# Side-chain replacements in a minibinder against a bacterial NUDIX hydrolase

Target, a bacterial NUDIX hydrolase or one domain of it: MYRKKRALIIVDHGSSFKEANDMLIEIADMVRQSSKGEIDIVKHAHMELAKPTISEAFNASVAEGAEEIIVHPYFLSPGMHSKEDIPNMVKEAARKHPHITYTITEPLGIHPKIIDVVLDRVVKADR

Starting binder, 88 residues: GMTNREEYRSLSEEEKERFRPAMRAASALMVAESDEARVAALEVLRELFREGGESELAVSIVREMAEEAREKSSSAPEEFDELFELLQ

Predicted starting complex, target first:
């Protein structure tokens, strides 16, 4: 049966510091490995200051055969970037690809698994 | 008003599926970075529209996207003009 190919684009603000941008690459790799085949293509992107841009990652996902694109704002909390800037940038990128369905998720926000990470960091600080 | 691409997105899935090959080829044209890729996409579009009879909406969207691609191209292959003639 036909199954639409799905892409995820994980987006942060971008940074002039390479280490910060490299972190997002590693996050995308970890998501790709953990997705259990639910996501065919995983890419990272930056709003500014580094490549790839949101538009470039969107274009690349389409070139690789994506028919559905999910954008995840990699921010801890909602703000102007996740509520307005990223949606507008994604809408502009999608103008070039009328056949693509896209959605934008909530940012990380409040989640029990985020709290697990906080507590893990606290436990390690005791050592 | 609603733009042609916004109108396309509001169509039923059956109607969208009818035009998907044309939308995909127009999309490939919009993002092409070489004359070879542009010509390839234009050839696909020309074949899709060769016989005529496509809806006014599909023609309008493809014309708009091809014009945008031509304006952003530093080279403008003659195949653009061939497509525009078919879309008249």
């Amino acid at each position: 049966m036909y199954r639409k190919k799905r892409a995820l684009i994980i987006v942060d603000h971008g940074s002039s510091f390479k280490e910060a941008n490299d972190m997002l690459i590693e996050i995308a790799d970890m998501v790709r490995q953990s997705s259990k085949g639910e996501i065919d293509i995983v890419k990272h992107a930056h709003m500014e200051l580094a490549k790839p841009t949101i538009s470039e990652a969107f274009n690349a996902s389409v070139a690789e055969g994506a028919e559905e694109i999910i954008v995840h704002p990699y921010f801890l909390s909602p703000g102007m970037h996740s509520k307005e800037d990223i949606p507008n940038m994604v809408k502009e990128a999608a103008r070039k690809h009328p056949h693509i369905t896209y959605t934008i998720t909530e940012p990380l926000g409040i989640h029990p698994k985020i709290i697990d990470v906080v507590l893990d960091r606290v436990v390690k600080a005791d050592r | 008003g609603m733009t042609n691409r916004e109108e396309y997105r509001s169509l039923s899935e059956e109607e969208k599926e009818r035009f998907r090959p044309a939308m995909r080829a127009a999309s490939a044209l919009m993002v092409a970075e070489s004359d070879e890729a542009r010509v390839a996409a234009l050839e696909v579009l020309r074949e899709l529209f060769r016989e005529g009879g496509e809806s006014e909406l599909a023609v309008s969207i493809v014309r708009e996207m091809a014009e945008e691609a031509r304006e952003k191209s530093s080279s403008a292959p003659e195949e653009f003009d061939e497509l525009f003639e078919l879309l008249q």

The site centred on the target loop K96, H97, P98 and H99, flanked by helical residues N59, V62, A63 and R95 and loop residues Y2, K4, G65 and E67. The binder approached it mainly with helices 1 and 2. All structures and effects on binding described here were computed, not measured.

## The loop and the edge of the site

The first variant was R5->V/E68->A. In the starting binder, R5 of helix 1 lay against target P98, while E68 of helix 4 had no stable contact with the target. The pair was predicted to be severely damaging. No reliable bound arrangement emerged, and the loss could not be assigned to either replacement.

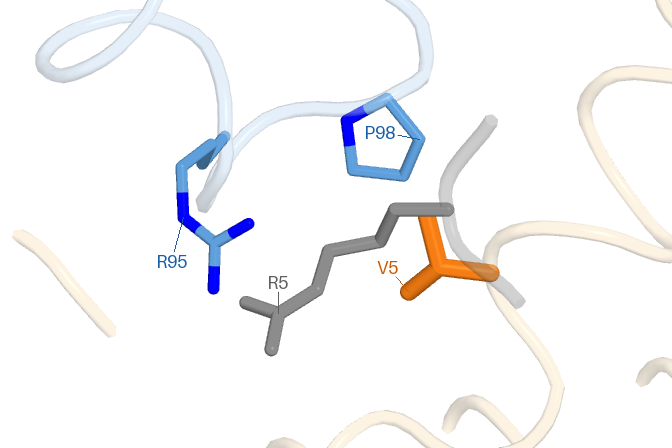
R5->V beside target R95 and P98, with the old side chain in gray, the new one in orange and target residues in blue. Here and below, any dashes link polar atoms that lie close in one sampled model; a bond that most other predictions lack is treated as absent in the text.

R24->V, on helix 2, removed an arginine that formed a salt bridge with target E67. This variant outperformed the starting binder in silico and became the best design so far. Valine packed against target G65 and E67. A compact nonpolar group probably suited this spot, where glycine leaves the backbone accessible, better than a long, flexible charged chain.

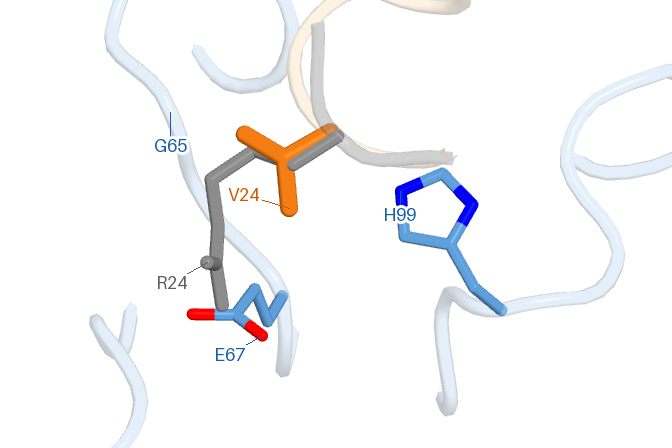
R24->V with target G65, E67 and H99, the old binder overlaid on the new pose.

M65->R/E68->A altered two binder residues on helix 4: M65 grazed target K96, and E68 now formed a salt bridge with it. The model predicted heavy damage, and no credible complex was obtained. Removing an acid and adding a positive charge beside a lysine could both be unfavorable. E68->A was common to this variant and the first, but was never tested alone.

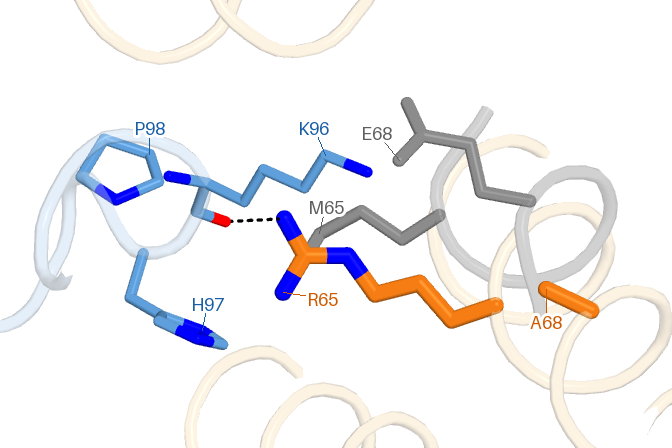
M65->R/E68->A near target K96, H97 and P98.

E17->L replaced a helix 2 glutamate that only brushed target K4. It underperformed the best design so far in silico. Leucine made only a glancing contact with target Y2, and binder R20 stopped packing on target E67, although binder R5 and M30 gained contacts with the loop. The position seemed too peripheral to bury a hydrophobic group.

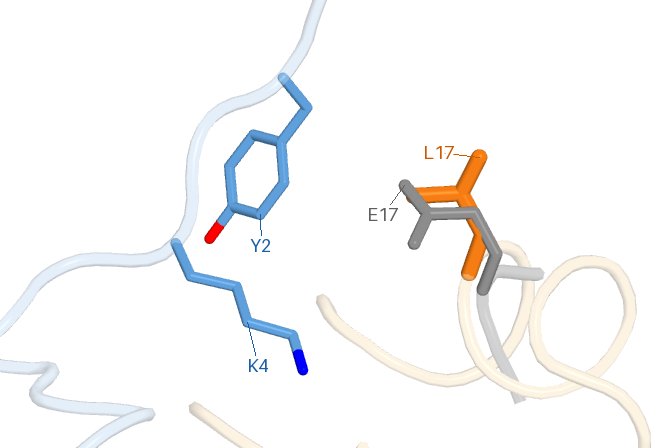
E17->L beside target Y2 and K4.

In R20->Q/M65->L, the binder gave up an arginine that lay against target Y2, K4 and E67 and formed a salt bridge with the last, along with the methionine grazing K96. The combination was predicted to be damaging. The binder shifted, with Q20 scarcely reaching target E67 and H99. L65 met target P98, while binder R5 and R9 lost their packing there. The missing salt bridge was a plausible cause, though the two replacements were not separated.

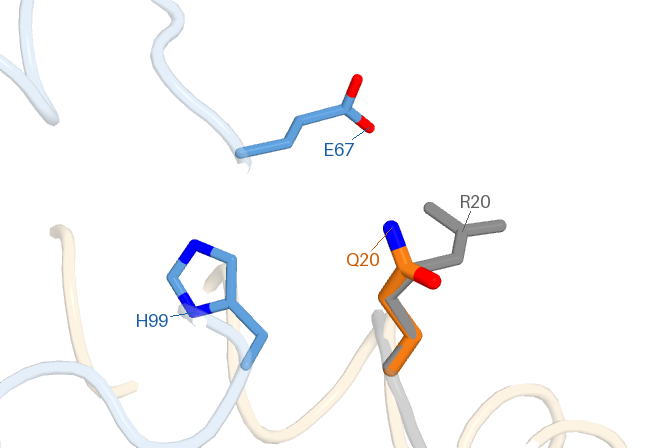
R20->Q with target E67 and H99, the old binder overlaid on the new pose.

## Contacts around target K96 and H97

M30->L/E68->D changed two binder neighbors of target K96: M30 rested against it and E68 paired with its charge. Predicted to be advantageous, both replacements were carried forward. L30 touched H97 as well as K96, and D68 kept the salt bridge while also packing on the lysine. Binder R5 gained hydrogen bonds to the backbone of target A94 and H97. The shorter side chains may have allowed a closer fit, but their individual shares were unknown.

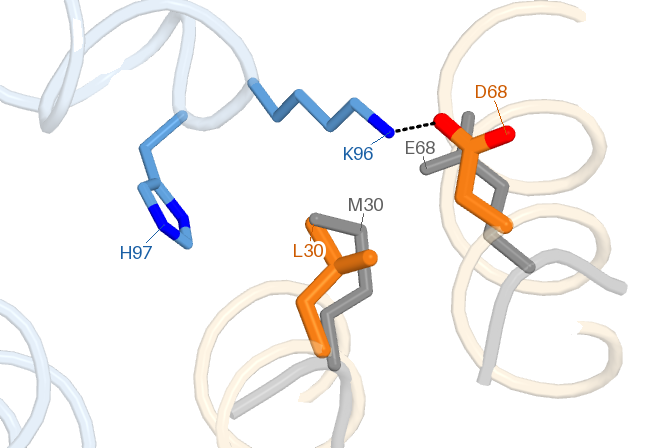
M30->L/E68->D beside target K96 and H97.

## The middle of helix 2

V24->I added one carbon to the binder valine that lay against target E67. The replacement was predicted to be tolerated, without a gain, and valine was retained. Isoleucine made the same contact, while binder R20 lost its packing on target K4. The spot apparently accepted either branched hydrophobic residue and offered nothing further to the larger one.

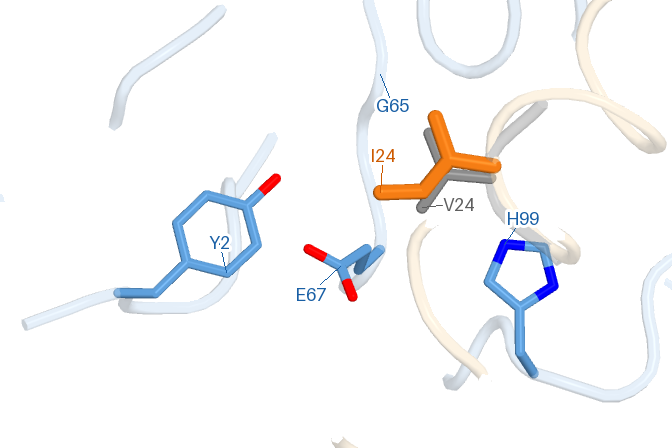
V24->I among target Y2, G65, E67 and H99.

S27->D replaced a binder serine that both hydrogen-bonded to target H97 and packed against it. In silico, the variant ran level with the best design so far, which kept its serine. Aspartate preserved both interactions and also reached target I100, while several hydrogen bonds from helix 1 were exchanged for others. A short side chain able to bond with the histidine probably explained the tolerance.

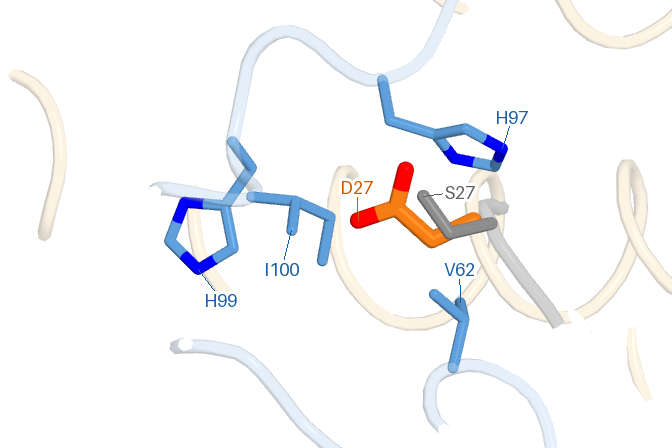
S27->D among target V62, H97, H99 and I100.

## Binder residues facing target P98

N4->V/R5->E acted on the start of helix 1. Both original residues lay against target P98, and R5 also hydrogen-bonded to the backbone of target A94 and H97. The variant outperformed the best design so far in silico and took its place. V4 kept the proline contact, but E5 only skimmed target R95 and P98, and binder L30, M65 and D68 each lost packing. These contacts did not explain the gain. Exchanging a positive charge for a negative one near target R95 and K96 may have helped.

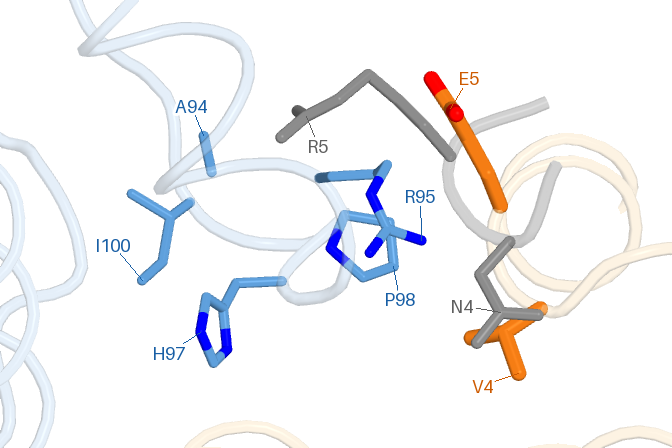
N4->V/R5->E near target A94, R95, H97 and P98.

M23->L replaced the helix 2 methionine that spanned target P98 and H99. This conservative change was predicted to be highly damaging. Leucine retained H99 but lost P98, and a renewed contact between binder L30 and target K96 did not compensate. The longer, unbranched methionine was probably better able to lie across both rings.

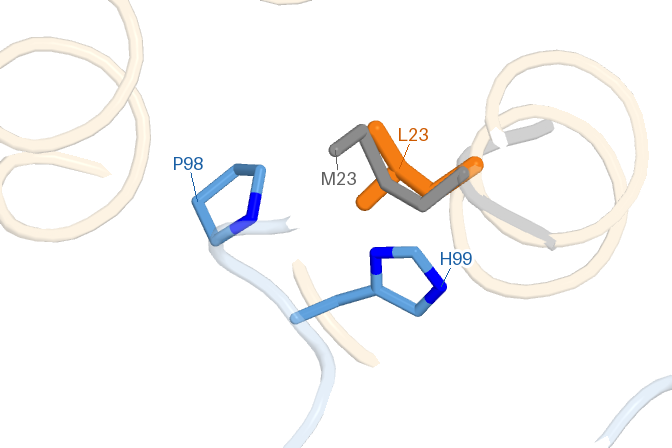
M23->L beside target P98 and H99.

Y8->W/A28->S enlarged the binder ring resting on target P98 and H99 and added a hydroxyl to an alanine at the fringe of target V62 and A63. The pair underperformed in silico. W8 kept both contacts and added a hydrogen bond to the P98 backbone, and S28 formed one to the V62 backbone. The contacts thus gave no clear reason for the decline, although new hydrogen bonds do not always repay the cost of stripping water from polar groups.

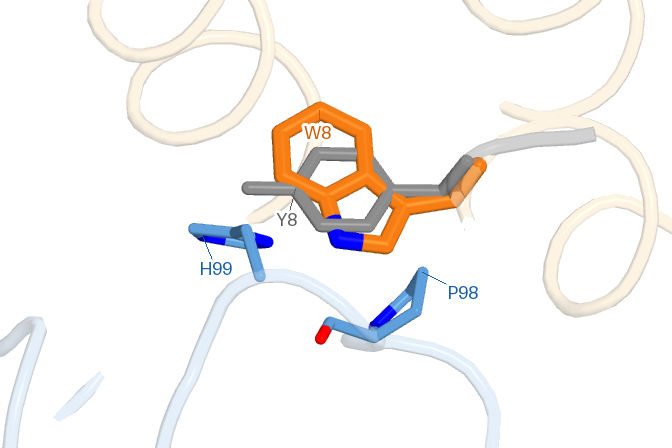
Y8->W beside target P98 and H99.

V4->A/L30->F shortened the binder valine on target P98 and put an aromatic ring in place of the leucine on target H97. A large drop in predicted performance followed. A4 had no lasting target contact, and F30 lay against K96 instead of H97. Binder E5 gained a salt bridge with target K96, but this did not rescue the variant. Either lost contact could have been responsible.

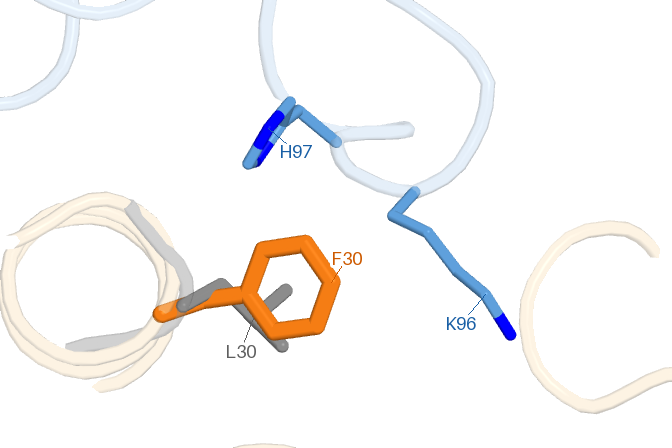
L30->F beside target K96 and H97.

## Positions along helices 1 and 2

E7->R reversed the charge of a helix 1 residue that had no persistent contact with the target. It was predicted to be neutral and was not adopted. Arginine likewise found no partner, which suggested that this position lay too far from the target for its charge to matter much.

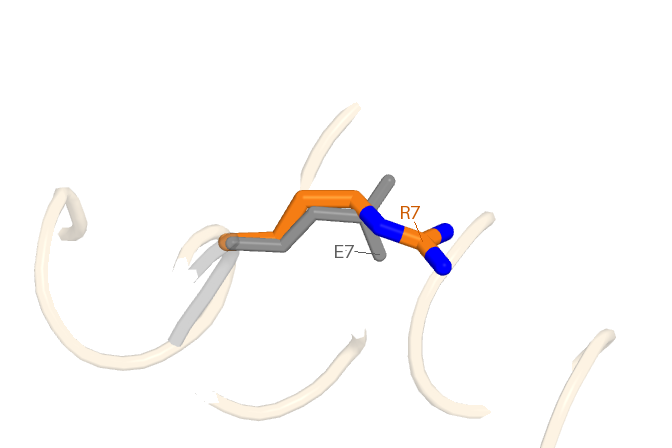
E7->R, with no target residue close enough to be drawn.

S27->K put a long, positively charged chain in place of the binder serine bonded to target H97. The variant fell far below the best design so far in silico, and no dependable pose was found. Lysine was probably too long for a space that had accepted serine and aspartate, and its charge would be costly to bury.

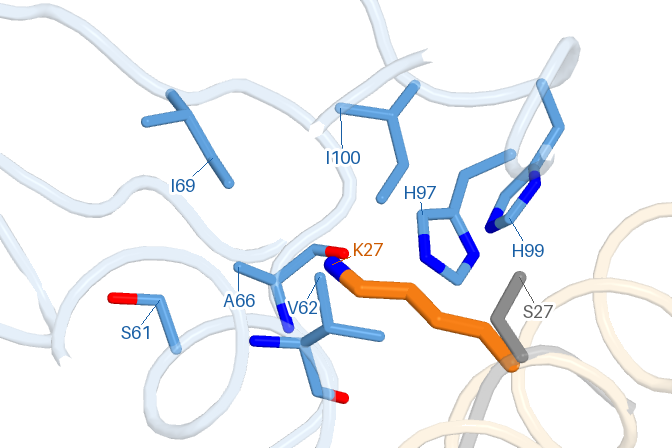
S27->K near target V62, H97, H99 and I100, the variant overlaid on the earlier design's pose.

V4->Y introduced an aromatic side chain where the binder valine touched target P98. The replacement was predicted to be advantageous, and this variant became the best design so far. Tyrosine packed on target K96 and hydrogen-bonded to its backbone, while binder A28 settled against target A63. The likely benefit was a ring that could cover part of the lysine, combined with enough reach to bond to the loop.

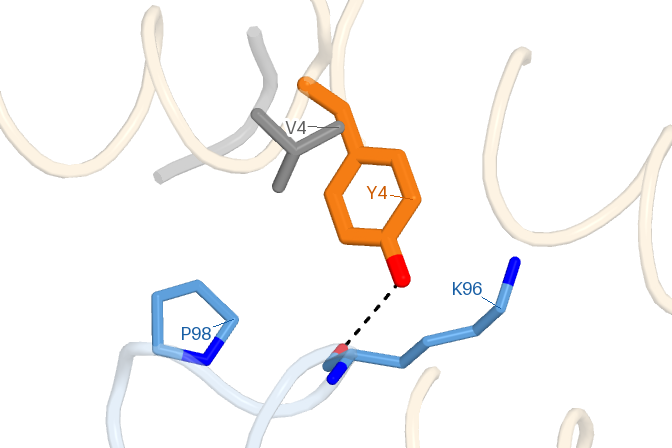
V4->Y beside target K96 and P98.

R20->K/S27->A changed the binder arginine that lay against target K4 and formed a salt bridge with E67, together with the serine bonded to H97. The variant underperformed by a wide margin in silico. K20 kept the salt bridge, but the binder moved, and A27 faced target V62 and A63 instead of H97. Binder Y4 lost its hydrogen bond, M23 left target P98, and V24 left target G65. Loss of the serine hydroxyl may have released the binder from its position, although a contribution from K20 could not be excluded.

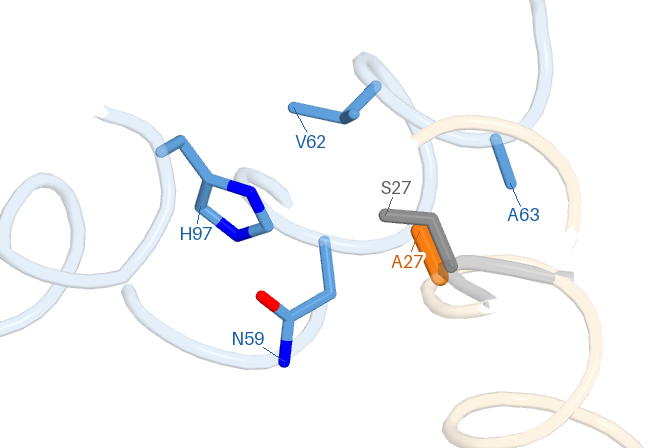
S27->A among target N59, V62, A63 and H97, the old binder overlaid on the new pose.

S27->T kept the hydroxyl with which the binder serine engaged target H97 and added a methyl group. It was predicted to be severely damaging, with no convincing bound structure. A hydroxyl alone was evidently insufficient. Because aspartate had been tolerated, the likely difficulty was threonine's branching next to the backbone, which could crowd the histidine or disturb the helix.

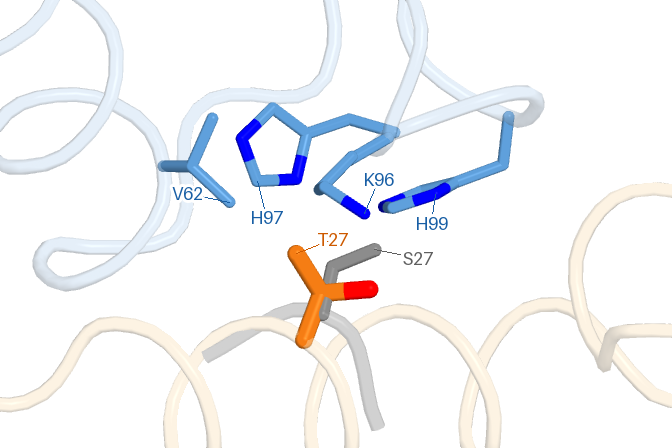
S27->T among target V62, K96, H97 and H99.

## The resulting interface

The best design overall was the one obtained with V4->Y. Relative to the starting binder it carried N4->Y/R5->E/R24->V/M30->L/E68->D. It far outperformed that binder in silico, and its interface was predicted with confidence.

Final binder: GMTYEEEYRSLSEEEKERFRPAMVAASALLVAESDEARVAALEVLRELFREGGESELAVSIVREMAEDAREKSSSAPEEFDELFELLQ

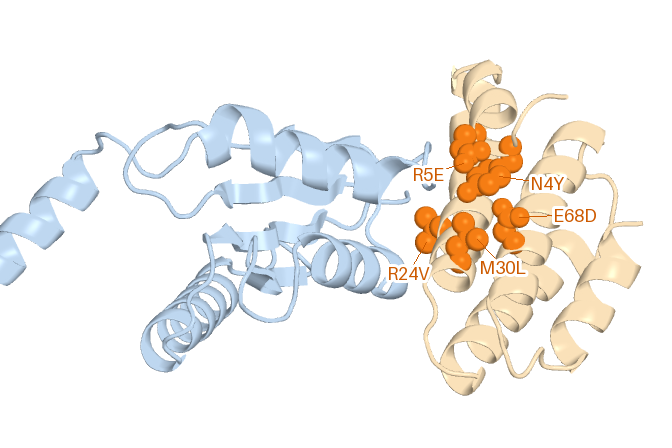
The final complex, with the target in pale blue, the binder in pale orange and side chains that differ from the start as orange spheres.

The predictions favored a binder that fitted closely around the target loop from K96 to H99. Binder position 27 was the most sensitive of those explored, calling for a short partner for target H97 with no branch next to the backbone, either serine or aspartate. Binder M23 and Y8 covered target P98 and H99, and tyrosine at position 4 engaged target K96. Leucine at 30, glutamate at 5 and aspartate at 68 were also favored, though each arrived as part of a pair.

Beside the loop, the predictions favored valine or isoleucine at binder position 24, near target G65 and E67. Binder R20 supplied a salt bridge to E67, and binder A28 and V31, the latter never varied, covered the target helix at N59, V62 and A63.

Replacements to avoid, according to the predictions, were lysine or threonine at binder position 27, leucine at 23 and leucine at the peripheral position 17. Paired changes that removed the acid at 68, replaced R20, or combined alanine at 4 with phenylalanine at 30 also fared poorly. Extra hydrogen bonds or salt bridges did not by themselves ensure better predicted binding.